Student: The target is a YCII-related domain-containing protein from Actinomycetes, possibly just one domain of it. Its sequence is: MQYSLLLHAPEPGDADVSPEQMASFQTAFDLYAKSLESAGVLVAVDILQPSSASTTVTLRDGNPRVQDGPFAASREQLAGSFVVDVPDLDAAIAWAEKNPGAQYGVIEIRPSAIVYRGGEWITTR

The starting binder is a nanobody, numbered sequentially rather than by an antibody scheme: QVQLVESGGGLVQAGGSLRLSCAASGFELEFYVQAWYRQAPGKEREWVAAIFVWFGFRKYADSVKGRFTISRDNAKNTVYLQMNSLKPEDTAVYYCYVKGGSTYWGQGTQVTVSA

Which part of the target are we looking at?

Tutor: A helix, the loop leading into it, and neighbouring strands. All the structures and binding outcomes we discuss come from a model's predictions, and none from an assay.

Student: What happens on changing the binder's phenylalanine 52 to methionine, in CDR2?

Tutor: The starting design has no reliable placement on the target, so Phe52 has no contacts to describe. The swap is predicted to improve binding, and this mutant becomes the working design, on which further swaps are made. Met52 lies against target Met22, Phe25 and Gln26. A flexible hydrophobic chain may fit this helix better than a rigid ring.

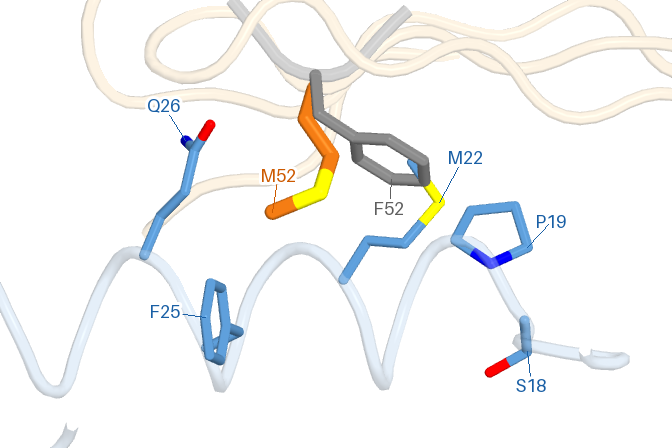
Phenylalanine 52 to methionine, with the old side chain gray, the new one orange, and target residues including Met22, Phe25 and Gln26 blue. Each close-up shows one of several predicted models, with close polar atoms joined by dashes; the text goes by what most predictions agree on, which may be fewer bonds.

Student: What about tyrosine 32 to leucine, valine 53 to leucine and phenylalanine 57 to lysine?

Tutor: Tyr32 grazes target Gln26, Val53 makes a backbone hydrogen bond to it, and Phe57 rests on target Glu11, Pro12 and Pro50. The combination is predicted to be harmful. No dependable pose remains; putting a charge beside two prolines might contribute.

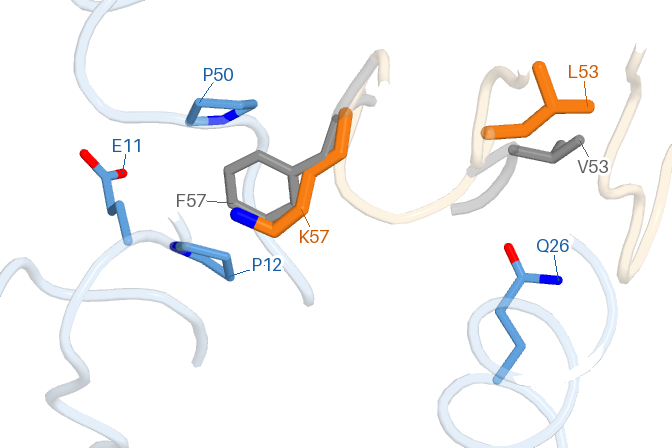
Phenylalanine 57 to lysine and valine 53 to leucine, with target Glu11, Pro12, Gln26 and Pro50.

Student: And alanine 50 to threonine, glycine 56 to leucine and phenylalanine 57 to leucine, all in CDR2?

Tutor: Ala50 sits against target Pro19 and Met22, while Gly56 skims target Pro50 beside Phe57's patch. This mutant is far less likely to bind, by the model, which cannot place it confidently. Enlarging two small residues may crowd the interface.

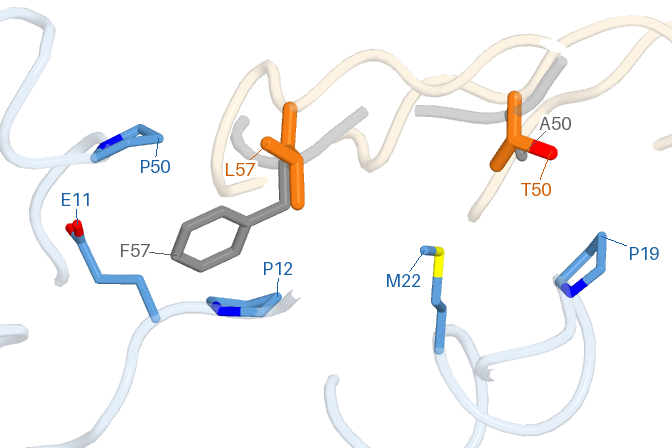
Phenylalanine 57 to leucine and alanine 50 to threonine, with target Pro12, Pro19, Met22 and Pro50.

Student: Suppose we change phenylalanine 31 to isoleucine, tyrosine 32 to histidine and tyrosine 97 to histidine.

Tutor: The two CDR1 rings only brush target Gln26, whereas Tyr97 in CDR3 leans on target Pro19. The result is a poorer predicted binder with no settled pose. Lost packing against that proline is one possible cause.

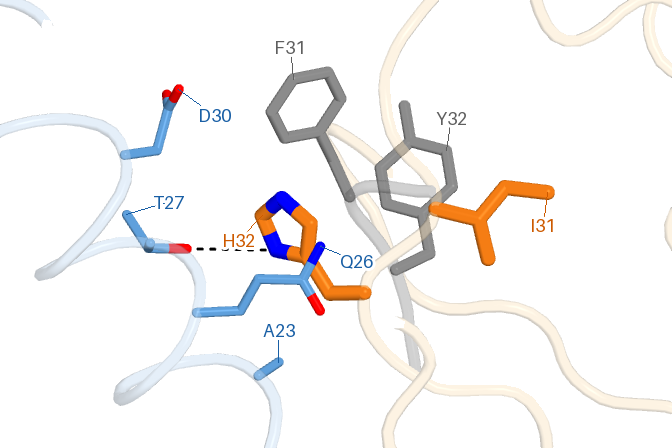
Tyrosine 32 to histidine and phenylalanine 31 to isoleucine, with target Ala23, Gln26, Thr27 and Asp30.

Student: How does alanine 50 to serine fare alone?

Tutor: Ala50's methyl group meets target Pro19 and Met22. Serine is predicted to weaken binding, and the placement becomes uncertain. It adds little bulk, so this nonpolar spot probably dislikes a hydroxyl, which threonine also carries.

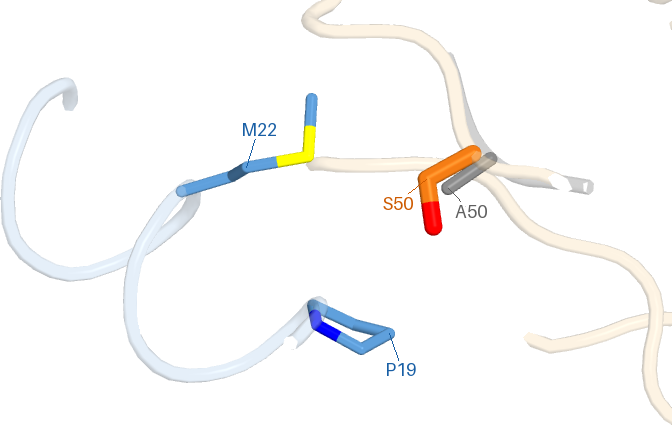
Alanine 50 to serine, with target Pro19 and Met22.

Student: What of phenylalanine 31 to glycine with lysine 99 to asparagine?

Tutor: Phe31 has only a glancing contact with target Gln26, and Lys99 in CDR3 rests on target Ala23. The pair is predicted to strengthen binding and joins the working design. Gly31 makes a backbone hydrogen bond to Gln26, and Asn99 stays on Ala23. Binder Tyr97 gains target Glu20, although Gln26 loses a backbone hydrogen bond with binder Trp54 and packing with binder Phe55. Glycine may let CDR1 approach the helix, but neither swap is isolated.

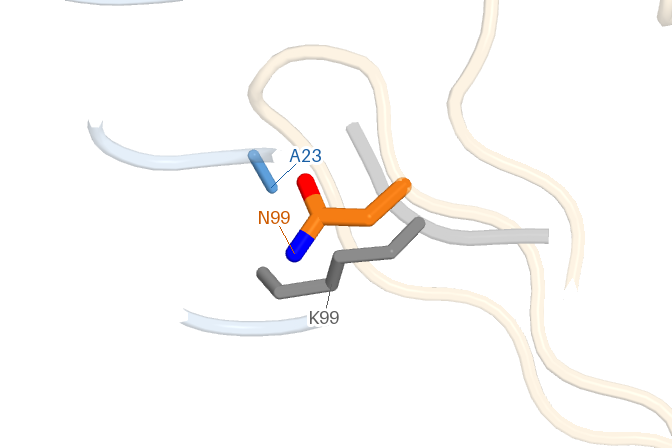
Lysine 99 to asparagine, with target Ala23.

Student: And then asparagine 99 to glycine?

Tutor: Asn99 contacts target Ala23. Removing its side chain is predicted to be harmless, but brings no gain, so asparagine stays. Gly99 hardly reaches Ala23, while binder Tyr37 picks up packing with target Glu20. The contact at 99 seems dispensable.

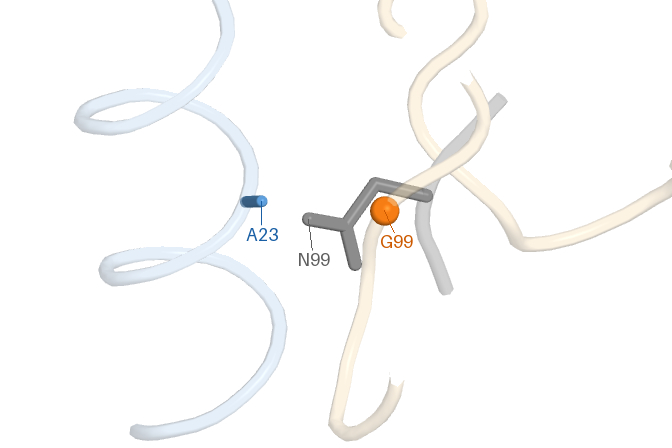
Asparagine 99 to glycine, with target Ala23.

Student: What does valine 33 to phenylalanine do in CDR1?

Tutor: Val33 nestles among target Pro19, Met22 and Ala23. This swap is predicted to impair binding severely. No convincing pose survives, probably because the ring cannot fit where valine meets the helix.

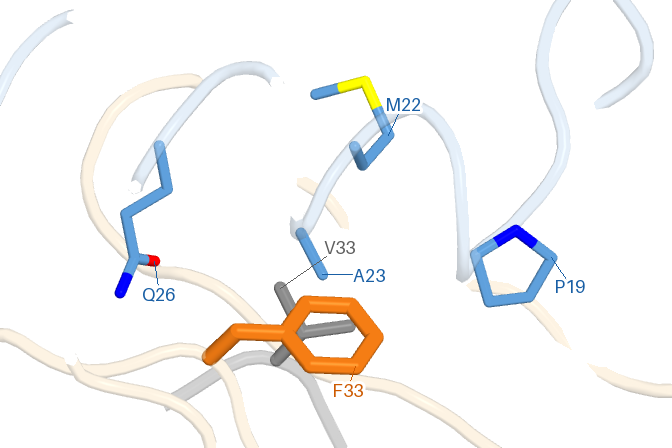
Valine 33 to phenylalanine, with target Pro19, Met22, Ala23 and Gln26.

Student: How about methionine 52 to asparagine with tryptophan 54 to methionine?

Tutor: Met52 covers target Met22, Phe25 and Gln26, and Trp54 spans target Gln26, Phe29, Asp30 and Ile47. Together the swaps are predicted to be harmful. Asn52 keeps only Met22, and Met54 only Gln26 and Ile47. Losing these contacts with both target phenylalanines may be the cost.

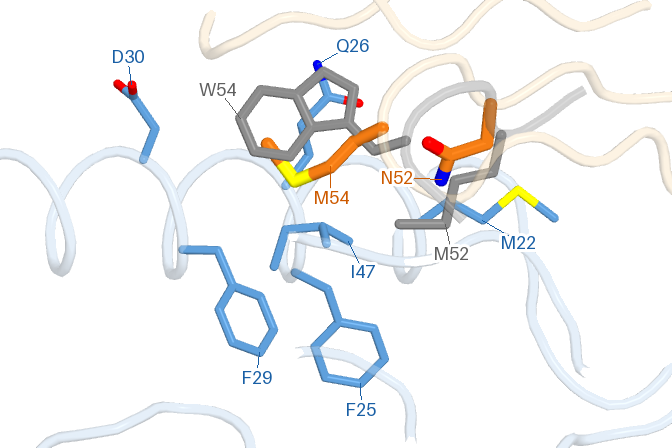
Tryptophan 54 to methionine and methionine 52 to asparagine, with target Met22, Phe25, Gln26, Phe29 and Ile47.

Student: Take phenylalanine 57 to valine, lysine 59 to glutamine and asparagine 99 to methionine.

Tutor: Here Phe57 touches target Pro12 and Pro50, Lys59 target Met22, and Asn99 target Ala23. Predicted binding is about unchanged, so the working design stands. Val57 meets target Pro12 and Met22. Gln59 hydrogen-bonds to the target backbone at Pro12 and Ala15 and lies against Val17 and Met22. Met99 adds target Glu20, and binder Phe55 reaches target Ala79, but binder Tyr97 leaves target Pro19 and Glu20. Gains and losses may cancel.

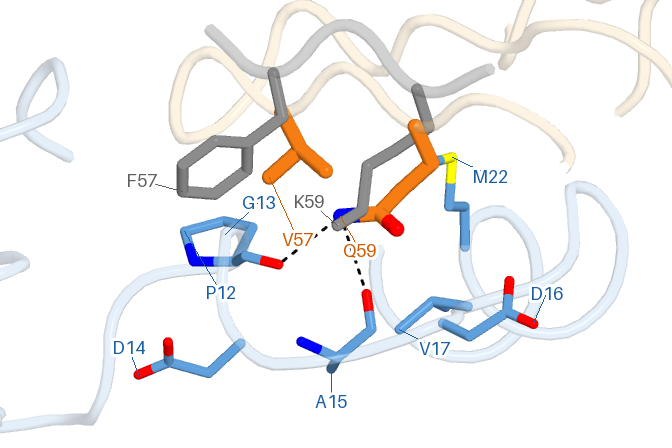
Lysine 59 to glutamine and phenylalanine 57 to valine, with target Pro12, Ala15, Val17 and Met22.

Student: What about tryptophan 54 to methionine by itself?

Tutor: Trp54 lies across target Gln26, Phe29, Asp30 and Ile47. This mutant is a better predicted binder and becomes the working design. Met54 gives up Asp30, keeps the other three and adds a backbone hydrogen bond to Gln26. A slimmer side chain may let the backbone settle closer. That also points to Asn52 as the liability in the earlier pair.

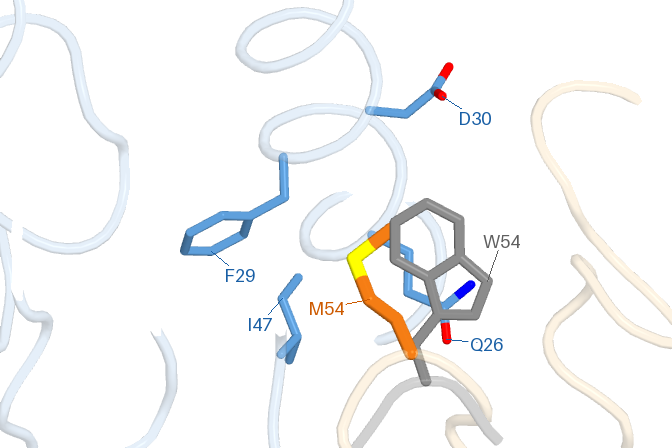
Tryptophan 54 to methionine, with target Gln26, Phe29, Asp30 and Ile47.

Student: And tyrosine 32 to glutamine, phenylalanine 55 to leucine and phenylalanine 57 to leucine?

Tutor: Tyr32 grazes target Gln26, Phe55 presses on target Phe25, Phe29 and Ile47, and Phe57 on target Glu11, Pro12 and Pro50. These swaps are predicted to weaken binding greatly. Gln32 remains marginal, Leu55 merely brushes target Ile47 and Gln49, and Leu57 keeps only Pro50. Binder Trp47 and Lys59 gain target Asp14, the lysine with a salt bridge, but that apparently cannot replace the aromatic packing.

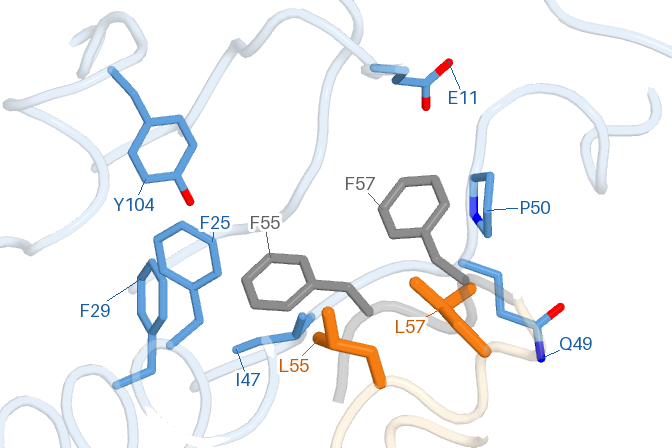
Phenylalanines 55 and 57 to leucine, with target Glu11, Phe25, Phe29, Ile47, Gln49 and Pro50.

Student: What follows from alanine 35 to valine, valine 53 to alanine and methionine 54 to alanine?

Tutor: Ala35 touches target Pro19. Val53 and Met54 make backbone hydrogen bonds to target Gln26, and Met54 also covers target Phe29 and Ile47. The mutant is a much poorer predicted binder, without a trustworthy pose. Crowding at 35 or lost packing at 54 could each contribute.

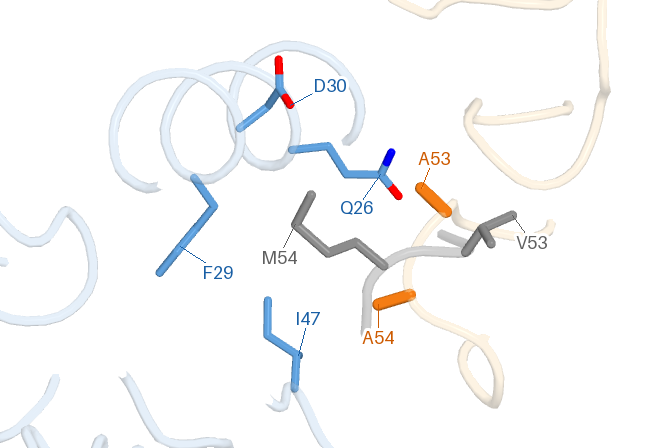
Methionine 54 and valine 53 to alanine, laid onto the earlier design's pose, with target Gln26, Phe29, Asp30 and Ile47.

Student: How about phenylalanine 55 to glutamine with tyrosine 97 to phenylalanine?

Tutor: Phe55 occupies the target's Phe25, Phe29 and Ile47 patch, and Tyr97 meets target Pro19 and Glu20. By the model, binding is far less likely. Phe97 keeps both contacts, but Gln55 finds no lasting partner. Target Gln26 gains packing from binder Val53 while losing Met52's packing and Met54's hydrogen bond. A polar amide facing a hydrophobic patch is the likelier cause.

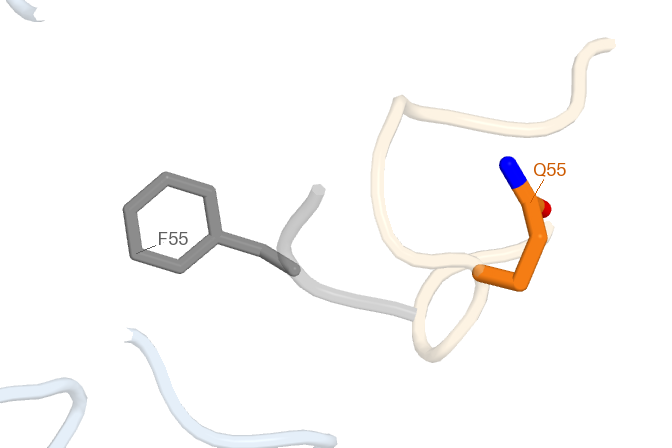
Phenylalanine 55 to glutamine, with the old binder laid onto the new pose and no target residue near enough to draw.

Student: Consider methionine 52 to leucine, phenylalanine 57 to methionine and asparagine 99 to phenylalanine.

Tutor: Met52 contacts target Met22, Phe25 and Gln26; Phe57, target Glu11, Pro12 and Pro50; and Asn99, target Ala23. The set is predicted to be very harmful. With no reliable pose, the cause is unclear, though branched leucine may fit poorly where methionine can bend.

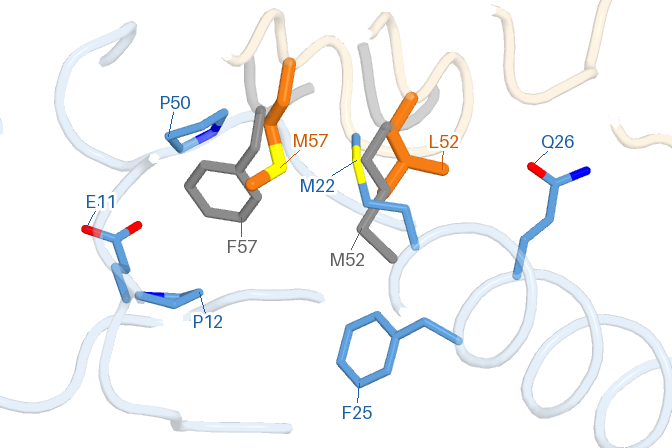
Phenylalanine 57 to methionine and methionine 52 to leucine, with target Pro12, Met22, Phe25, Gln26 and Pro50.

Student: What about tyrosine 32 to phenylalanine, phenylalanine 55 to tyrosine and phenylalanine 57 to leucine?

Tutor: Tyr32 skims target Gln26, Phe55 sits on target Phe25, Phe29 and Ile47, and Phe57 on target Glu11, Pro12 and Pro50. The change is predicted to impair binding. Phe32 still skims Gln26, Tyr55 meets Pro12 and Ile47 but neither phenylalanine, and Leu57 retains only Pro12. The added hydroxyl may displace the ring at 55, though Leu57 could share the blame. Binder Ala50 gains target Pro19, while Met54 loses its hydrogen bond.

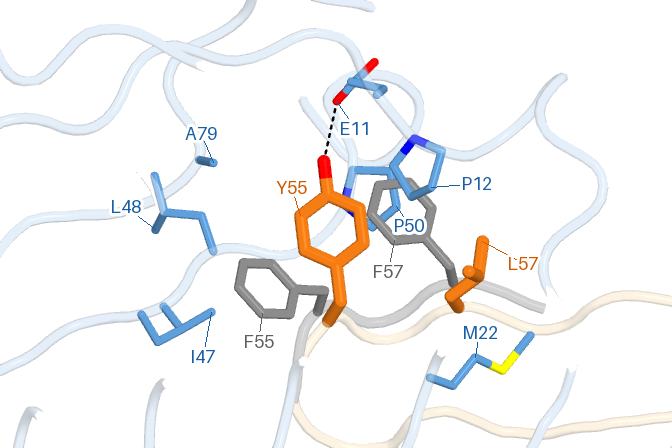
Phenylalanine 55 to tyrosine and phenylalanine 57 to leucine, with target Glu11, Pro12, Ile47 and Pro50.

Student: And tyrosine 32 to asparagine, arginine 58 to isoleucine and glycine 100 to aspartate?

Tutor: Tyr32 just reaches target Gln26, while Arg58 in CDR2 and Gly100 in CDR3 have no consistent target contact. The trio is predicted to be helpful and enters the working design. Asn32 is just as peripheral, and Ile58 and Asp100 find no steady partners, so the contacts do not explain the gain.

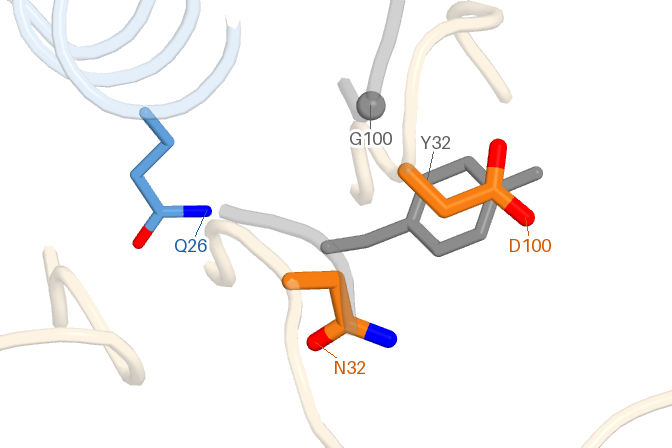
Tyrosine 32 to asparagine and glycine 100 to aspartate, with target Gln26.

Student: What does serine 102 to arginine do?

Tutor: Ser102, in CDR3, has no stable contact with the target. The swap is predicted to be roughly neutral and is not kept. Arg102 makes no stable contact either, which is probably why it matters little.

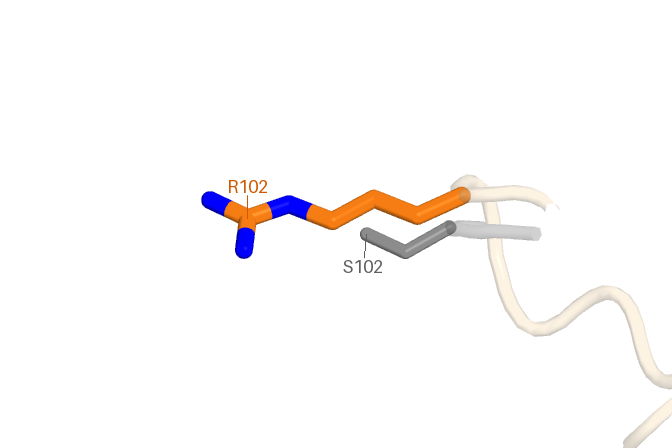
Serine 102 to arginine, with no target residue near enough to draw.

Student: Which design comes out best overall?

Tutor: The one carrying Gly31, Asn32, Met52, Met54, Ile58, Asn99 and Asp100. It is a far better predicted binder than the start, though its modelled interface is only moderately confident. Its sequence is: QVQLVESGGGLVQAGGSLRLSCAASGFELEGNVQAWYRQAPGKEREWVAAIMVMFGFIKYADSVKGRFTISRDNAKNTVYLQMNSLKPEDTAVYYCYVNDGSTYWGQGTQVTVSA

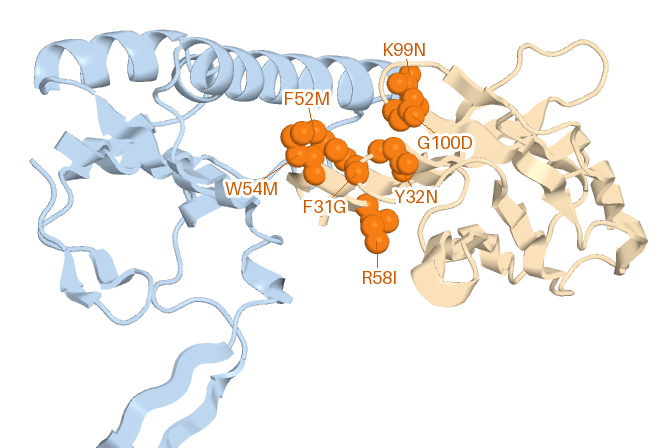
The whole final complex, with the target pale blue, the binder pale orange, and side chains that differ from the start as orange spheres.

Student: So what does this target want from a binder?

Tutor: The predictions favor hydrophobic packing along its helix, led by CDR2. That means flexible methionines at binder positions 52 and 54 and phenylalanine at 55, together covering target Met22, Phe25, Phe29 and Ile47, with backbone hydrogen bonds from 53 and 54 to target Gln26. Around target Pro19, they favor the binder's small, nonpolar Val33, Ala35 and Ala50, flanked by Trp47, Tyr97 and Tyr37, which also hydrogen-bonds to target Glu20. Binder Phe57 and Lys59 hold the target's loop, though valine and glutamine do about as well in one combination, and position 99 is fairly tolerant. The predictions argue against bulk at 33, a hydroxyl at 50, a short polar residue at 52 and, less cleanly isolated, replacing Phe55.